# A helical minibinder against a phage connector protein

The starting design is a 65-residue minibinder modelled against the phage gp6-like head-tail connector protein from Paenibacillaceae.

Target sequence: MAILTSNELIGFYAEFASWEPSRLGPVILRANVYVEGQVTVPDPVPLELKLAVAMVVKDMAQDRRLSSTKQGDYQETFSYVSNDPKVEGILNKYRKNRGQKLWMI

Starting design: SSSPSPSTELVREMIEEILTDFLEDGGTLEQAEALIEELAKESANDPEIAKALREAWEAVKEKFS

In silico complex, binder last:
């Protein structure tokens, strides 16, 4: 079950309406999986989680982190955090286990 | 009238960013208002979020009016 659909994303960011589904779908999927892996998603999905995923999509779509491929492209993709404290603050409210990631135990 | 929670303030800021981007990209105030009304309906069971939506809309309206 996805937190955010492409239809909802386009409602937030109309610029994605011009994206081909084959280009947009994987980004949305990745953003949804990223958030779903960290939080317990209520039913119905609260708006703030949808917003958090939408901003993750927007950040991933900008591709700036991928274009600066230093090393751990997996690290940039996996450790993707919007670097946006707004997203993190919302995720913390729903986080399954609020604590350090296994990386920084 | 009550103090917003930290996540409520984050929602307000995120919505302001979304609406600002939408309007700068050629969207209309009427379309932005329709989005806010839709989101408010989805959040009817959360009055703090509904308030955040309204506040974000008011701030953006003032900036773009």
């Amino acid at each position: 079950m996805a937190i955010l659909t492409s239809n909802e994303l386009i409602g937030f960011y109309a610029e994605f309406a011009s994206w081909e589904p084959s280009r947009l779908g994987p980004v949305i999927l990745r953003a949804n999986v990223y958030v779903e892996g960290q939080v317990t998603v209520p039913d119905p999905v609260p708006l703030e989680l949808k917003l958090a995923v939408a901003m993750v999509v927007k950040d991933m779509a900008q591709d700036r982190r991928l274009s600066s491929t230093k090393q751990g492209d997996y690290q940039e993709t996996f450790s993707y955090v919007s670097n946006d404290p707004k997203v993190e603050g919302i995720l913390n409210k729903y986080r399954k286990n609020r604590g350090q990631k296994l990386w920084m135990i | 009238s009550s103090s917003p929670s930290p996540s409520t303030e984050l929602v307000r800021e995120m919505i302001e960013e979304i609406l600002t981007d939408f309007l700068e990209d050629g969207g209309t105030l009427e379309q932005a208002e329709a989005l806010i009304e839709e989101l408010a309906k989805e959040s009817a069971n959360d009055p703090e979020i509904a308030k955040a939506l309204r506040e974000a809309w008011e701030a953006v309206k003032e900036k773009f009016s």

The binder's first helix makes most of the contact. Its Leu10, Val11, Met14, Ile15 and Ile18 cover a largely nonpolar target surface that includes Phe12, Tyr13, Leu51, Met55 and Ile90, while its second and third helices add a few leucines. Every structure and effect described here is computed, without experimental confirmation. Each step makes one mutation in the parent, the best design so far.

## Step 1. I18L

Computationally, the binder carrying I18L binds less well than the parent. Ile18, on the first helix, rests against target Phe12 and Tyr13. Leucine has the same volume with different branching, but the variant cannot be placed reliably on the target, so contacts do not explain the loss. Ile18 stays.

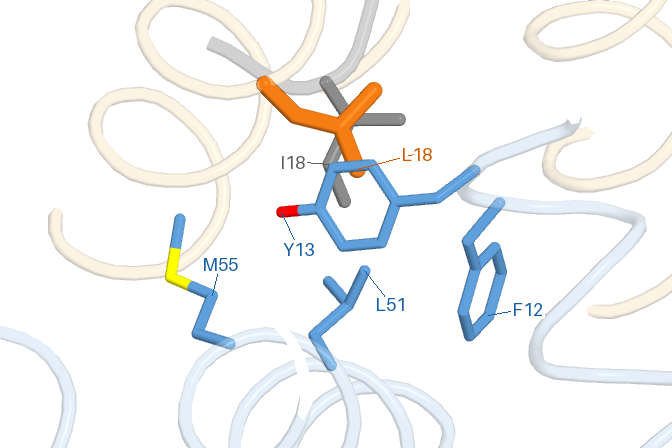
I18L with the old side chain in gray, the new one in orange, and target Phe12, Tyr13, Leu51 and Met55 in blue. In every panel, a dashed line is a polar contact in that particular model; the discussion ignores those that don't recur across predictions.

## Step 2. L10V

Introduced into the parent, L10V produces a large loss in predicted binding. Binder Leu10 lies against target Lys86, Gly89 and Ile90. The shorter valine may fail to reach them and is less suited to a helix, although its pose is too uncertain to tell. Leu10 is kept.

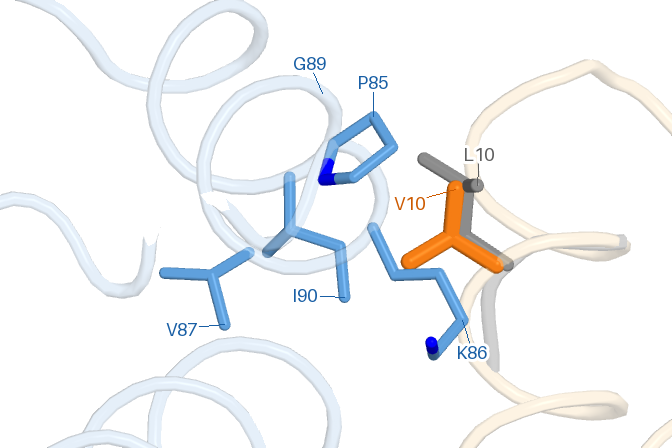
L10V laid onto the parent's pose, with target Lys86, Gly89 and Ile90.

## Step 3. I18M

For I18M, the predicted effect on binding is strongly unfavorable. No dependable pose emerges to show how methionine would meet target Phe12 and Tyr13. Together with the leucine result, this suggests that isoleucine's compact, beta-branched shape matters beyond its hydrophobicity. The parent is unchanged.

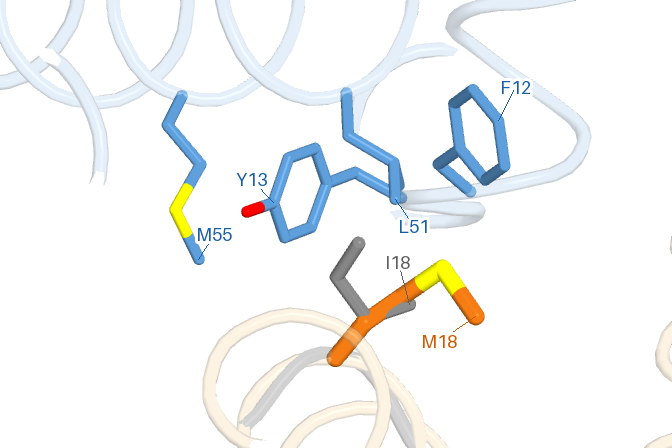
I18M laid onto the parent's pose, with target Phe12, Tyr13, Leu51 and Met55.

## Step 4. F22N

With F22N in place, the target is predicted to be engaged far better than by the parent. Phe22, late in the first helix, leans on target Ala14. Asparagine instead forms a hydrogen bond to the backbone of target Phe12, and binder Ile18 gains contact with target Met55. A small amide probably suits this accessible main chain and lets the helix settle. F22N is carried forward.

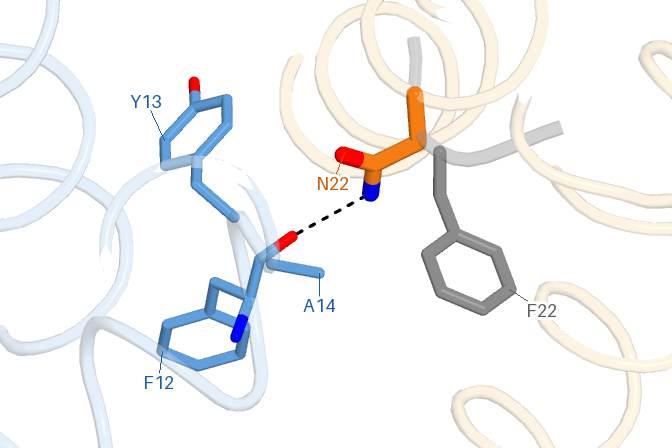
F22N beside target Phe12, Tyr13 and Ala14.

## Step 5. S7T

As modelled, S7T renders the binder stickier toward the target. Ser7, early in the first helix, hydrogen-bonds to target Lys93. Threonine preserves that bond and adds packing against target Glu48 and Lys93, plausibly through its extra methyl group, although binder Met14 loses touch with target Val87. The parent becomes S7T/F22N.

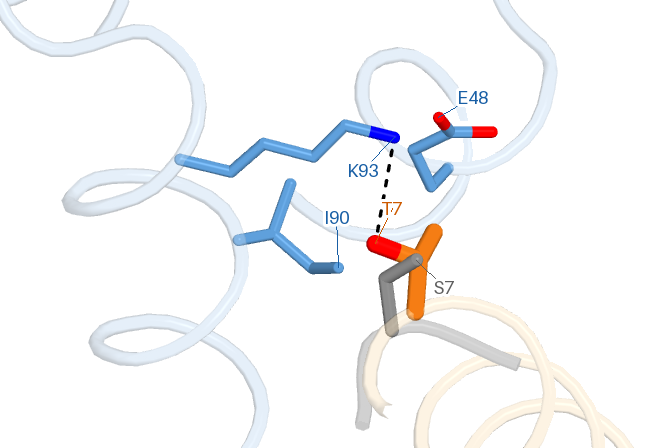
S7T beside target Glu48, Ile90 and Lys93.

## Step 6. E48D

The binder carrying E48D is computed to bind less well than the parent. This is the binder's own Glu48, on the third helix, and neither it nor aspartate makes lasting contact with the target. Contacts offer no explanation, though aspartate's lower helix propensity might contribute. Glutamate stays.

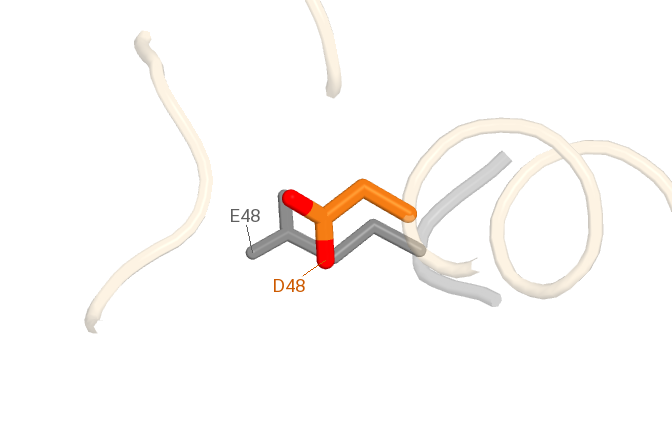
E48D on the binder, with no target residue near enough to draw.

## Step 7. L10S

Introducing L10S produces a loss in predicted binding. Serine retains leucine's contact with target Lys86 but gives up Gly89 and Ile90. Binder Thr7 rearranges its contacts, while binder Met14 and Glu17 part from target Ala52 and Met55, respectively. A small polar residue apparently leaves this patch underfilled, and the mutation is dropped.

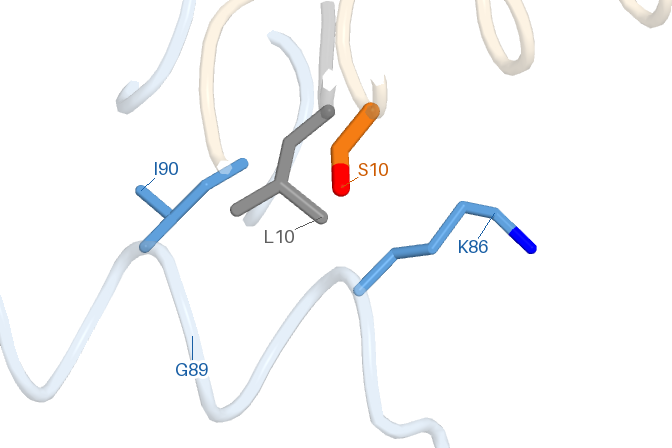
L10S beside target Lys86, Gly89 and Ile90.

## Step 8. D25W

The computed verdict on D25W is unfavorable for binding. Asp25, late in the first helix, forms a salt bridge with target Lys58 while lying near the like charge of target Glu15. Tryptophan only grazes both, and binder Asp21 now sits close to that glutamate. The ring seems to offer too little in exchange for the ion pair, so Asp25 remains.

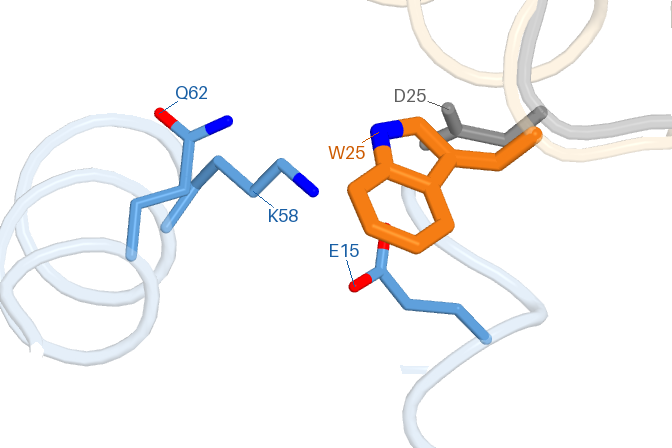
D25W beside target Glu15, Lys58 and Gln62.

## Step 9. T7M

With T7M in place, modelled engagement of the target is far worse than the parent's. Methionine still touches target Glu48 and Lys93 and also reaches Ile90, but the hydrogen bond to Lys93 disappears, and binder Leu10 loses its own contact with target Ile90. The longer chain may intrude on its neighbor while sacrificing a useful hydroxyl. Thr7 is retained.

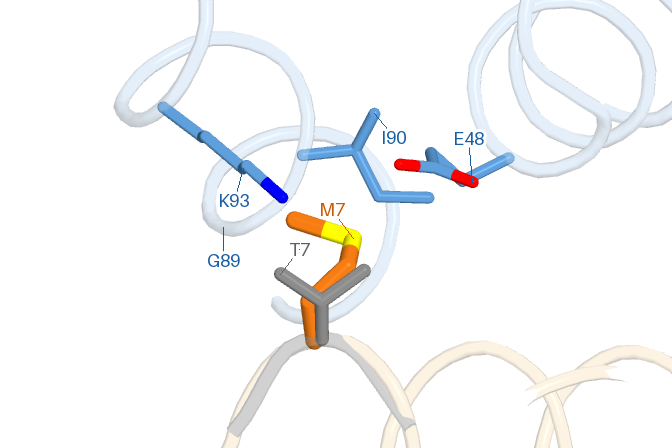
T7M beside target Glu48, Ile90 and Lys93.

## Step 10. D21E

In the prediction, D21E makes the binder less sticky toward the target. Asp21, on the first helix, merely brushes target Tyr13 and Lys58, whereas glutamate settles against Lys58. Closer contact with a lysine would ordinarily seem helpful, so the contacts leave this loss unexplained. Asp21 stays.

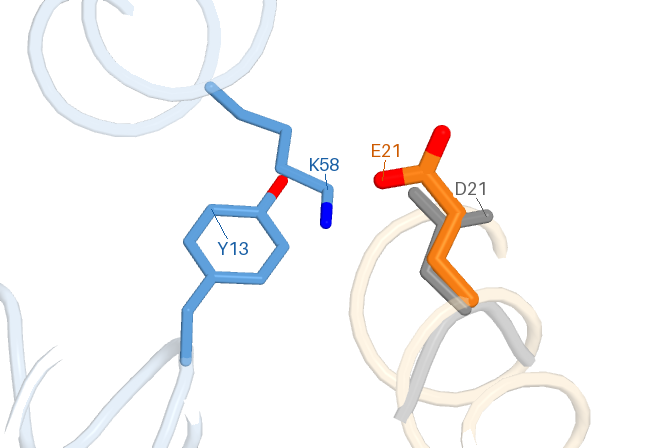
D21E beside target Tyr13 and Lys58.

## Step 11. L10W

Computationally, the L10W binder binds far less well than the parent. Tryptophan meets target Lys86 and Gly89 but misses Ile90. Among other shifts, the salt bridge to target Lys58 passes from binder Asp25 to Asp21. Since smaller replacements also fare poorly, the site appears matched to leucine's size and shape, and leucine is kept.

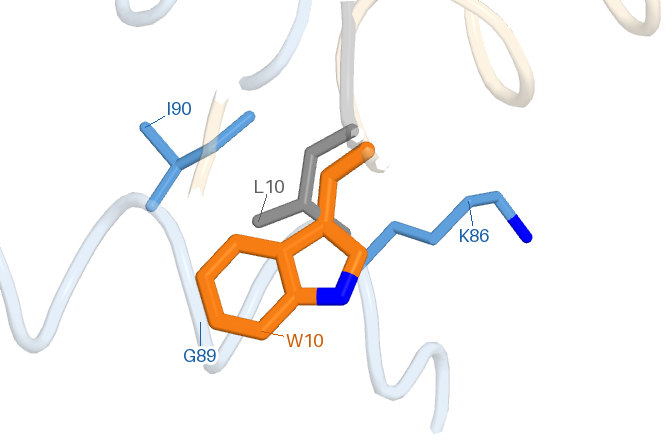
L10W beside target Lys86, Gly89 and Ile90.

## Step 12. N22R

Placed in the parent, N22R produces a large loss in expected binding. Arginine hydrogen-bonds to the target backbone at Gly11 instead of Phe12 and lies against Ala14. Despite some new contacts elsewhere, binder Leu10, Met14 and Glu17 lose their packing with target Ile90, Ala52 and Met55, respectively. The long side chain may unseat the helix. Asn22 remains.

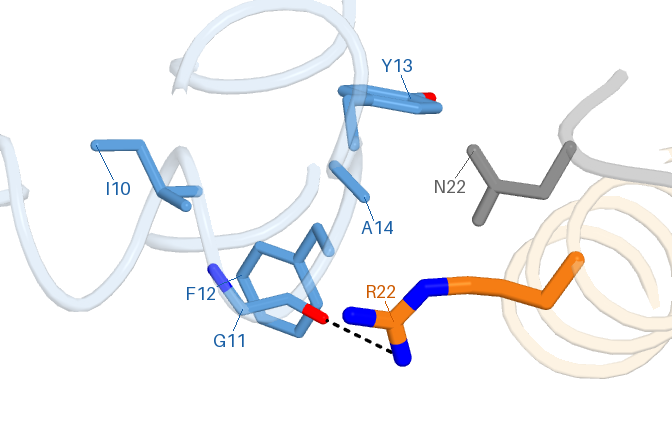
N22R beside target Gly11, Phe12 and Ala14.

## Step 13. E17V

For E17V, the binding prediction is strongly unfavorable. Glu17, midway along the first helix, touches target Met55 and forms a salt bridge with Lys86, close to the target's acidic Asp84. Valine keeps only the Met55 contact. The ion pair probably outweighs any repulsion from Asp84, and the parent keeps Glu17.

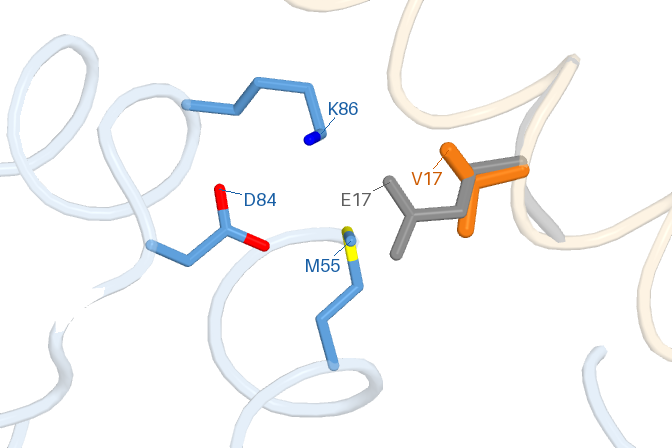
E17V beside target Met55, Asp84 and Lys86.

## Step 14. N22F

With N22F in place, the target is predicted to be engaged far less well than by the parent. Restoring phenylalanine removes the hydrogen bond to the backbone of target Phe12, and the ring finds no stable partner. This reversal supports the value of the amide with binder Thr7 also present. Asn22 is retained.

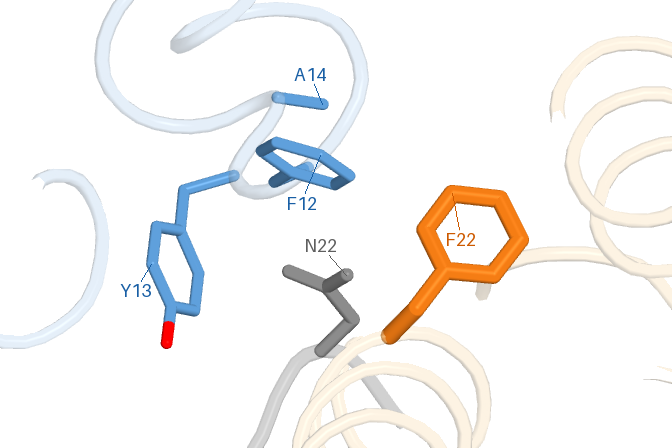
N22F beside target Phe12, Tyr13 and Ala14.

## Step 15. L35T

As computed, L35T leaves the binder much less sticky toward the target. Leu35, on the second helix, rests against target Phe12. Threonine instead contacts target Gly11 and hydrogen-bonds to its backbone. Binder Asn22 adds a bond to the backbone of target Ala14, and binder Thr7 loses packing with target Glu48. The new hydrogen bonds apparently cannot replace nonpolar cover on Phe12. Leu35 stays.

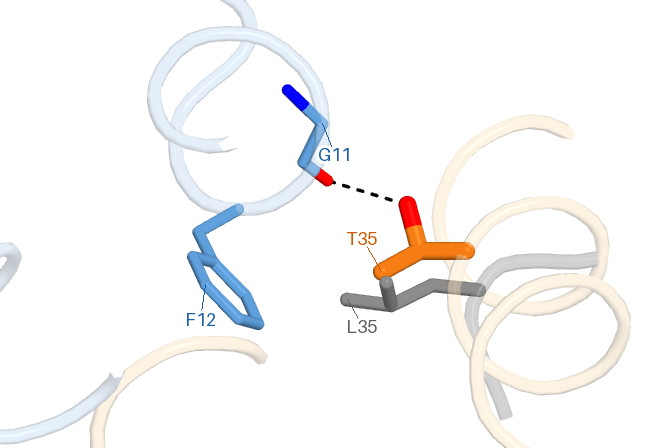
L35T beside target Gly11 and Phe12.

## Step 16. E17H

The binder carrying E17H is predicted to bind far less well than the parent. Histidine contacts target Met55 and Lys86 but forms no salt bridge, and binder Ile18 replaces Val11 among the partners of target Leu51. As with valine, the missing negative charge is a likely cause. The mutation is set aside.

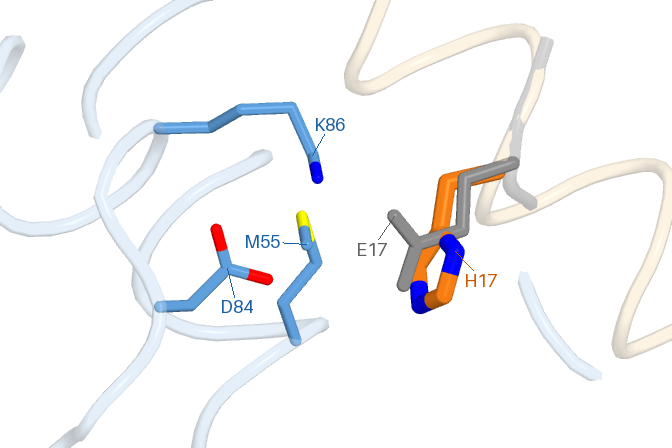
E17H beside target Met55, Asp84 and Lys86.

## The resulting design and the target's preferences

The best design is S7T/F22N, which has a confidently modelled interface and is predicted to bind far better than the start.

Final sequence: SSSPSPTTELVREMIEEILTDNLEDGGTLEQAEALIEELAKESANDPEIAKALREAWEAVKEKFS

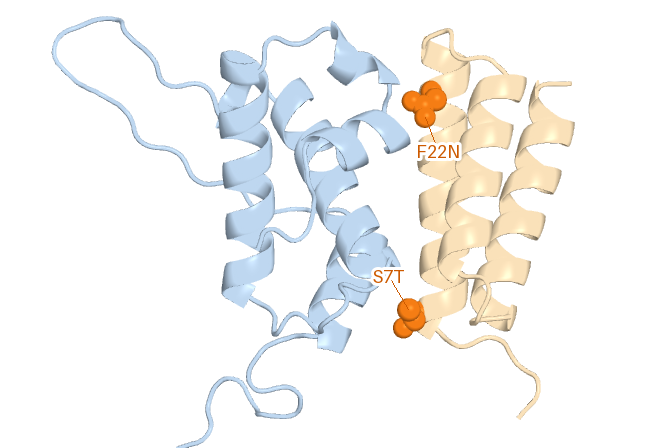
The final complex, with the target in pale blue, the binder in pale orange, and the S7T and F22N side chains as orange spheres.

The predictions favor a helix with a closely fitted nonpolar face. Binder Leu10 covers target Lys86, Gly89 and Ile90, and binder Ile18 covers target Phe12, Tyr13 and Met55, with Leu35 of the second helix also shielding Phe12. Binder Val11, Met14, Ile15 and Leu39 complete this surface, though they are untested by mutation.

Around that core, the predictions favor specific polar partners: threonine at binder position 7 for target Lys93 and Glu48, asparagine at 22 for the backbone of target Phe12, and glutamate at 17 and aspartate at 25 for target Lys86 and Lys58, respectively. They disfavor resizing or reshaping the core side chains, placing bulky residues at 7 or 22, and removing either salt bridge. Even exchanging one acid for the other at binder positions 21 or 48 carries a predicted cost, and an added contact or hydrogen bond is no assurance of better predicted binding.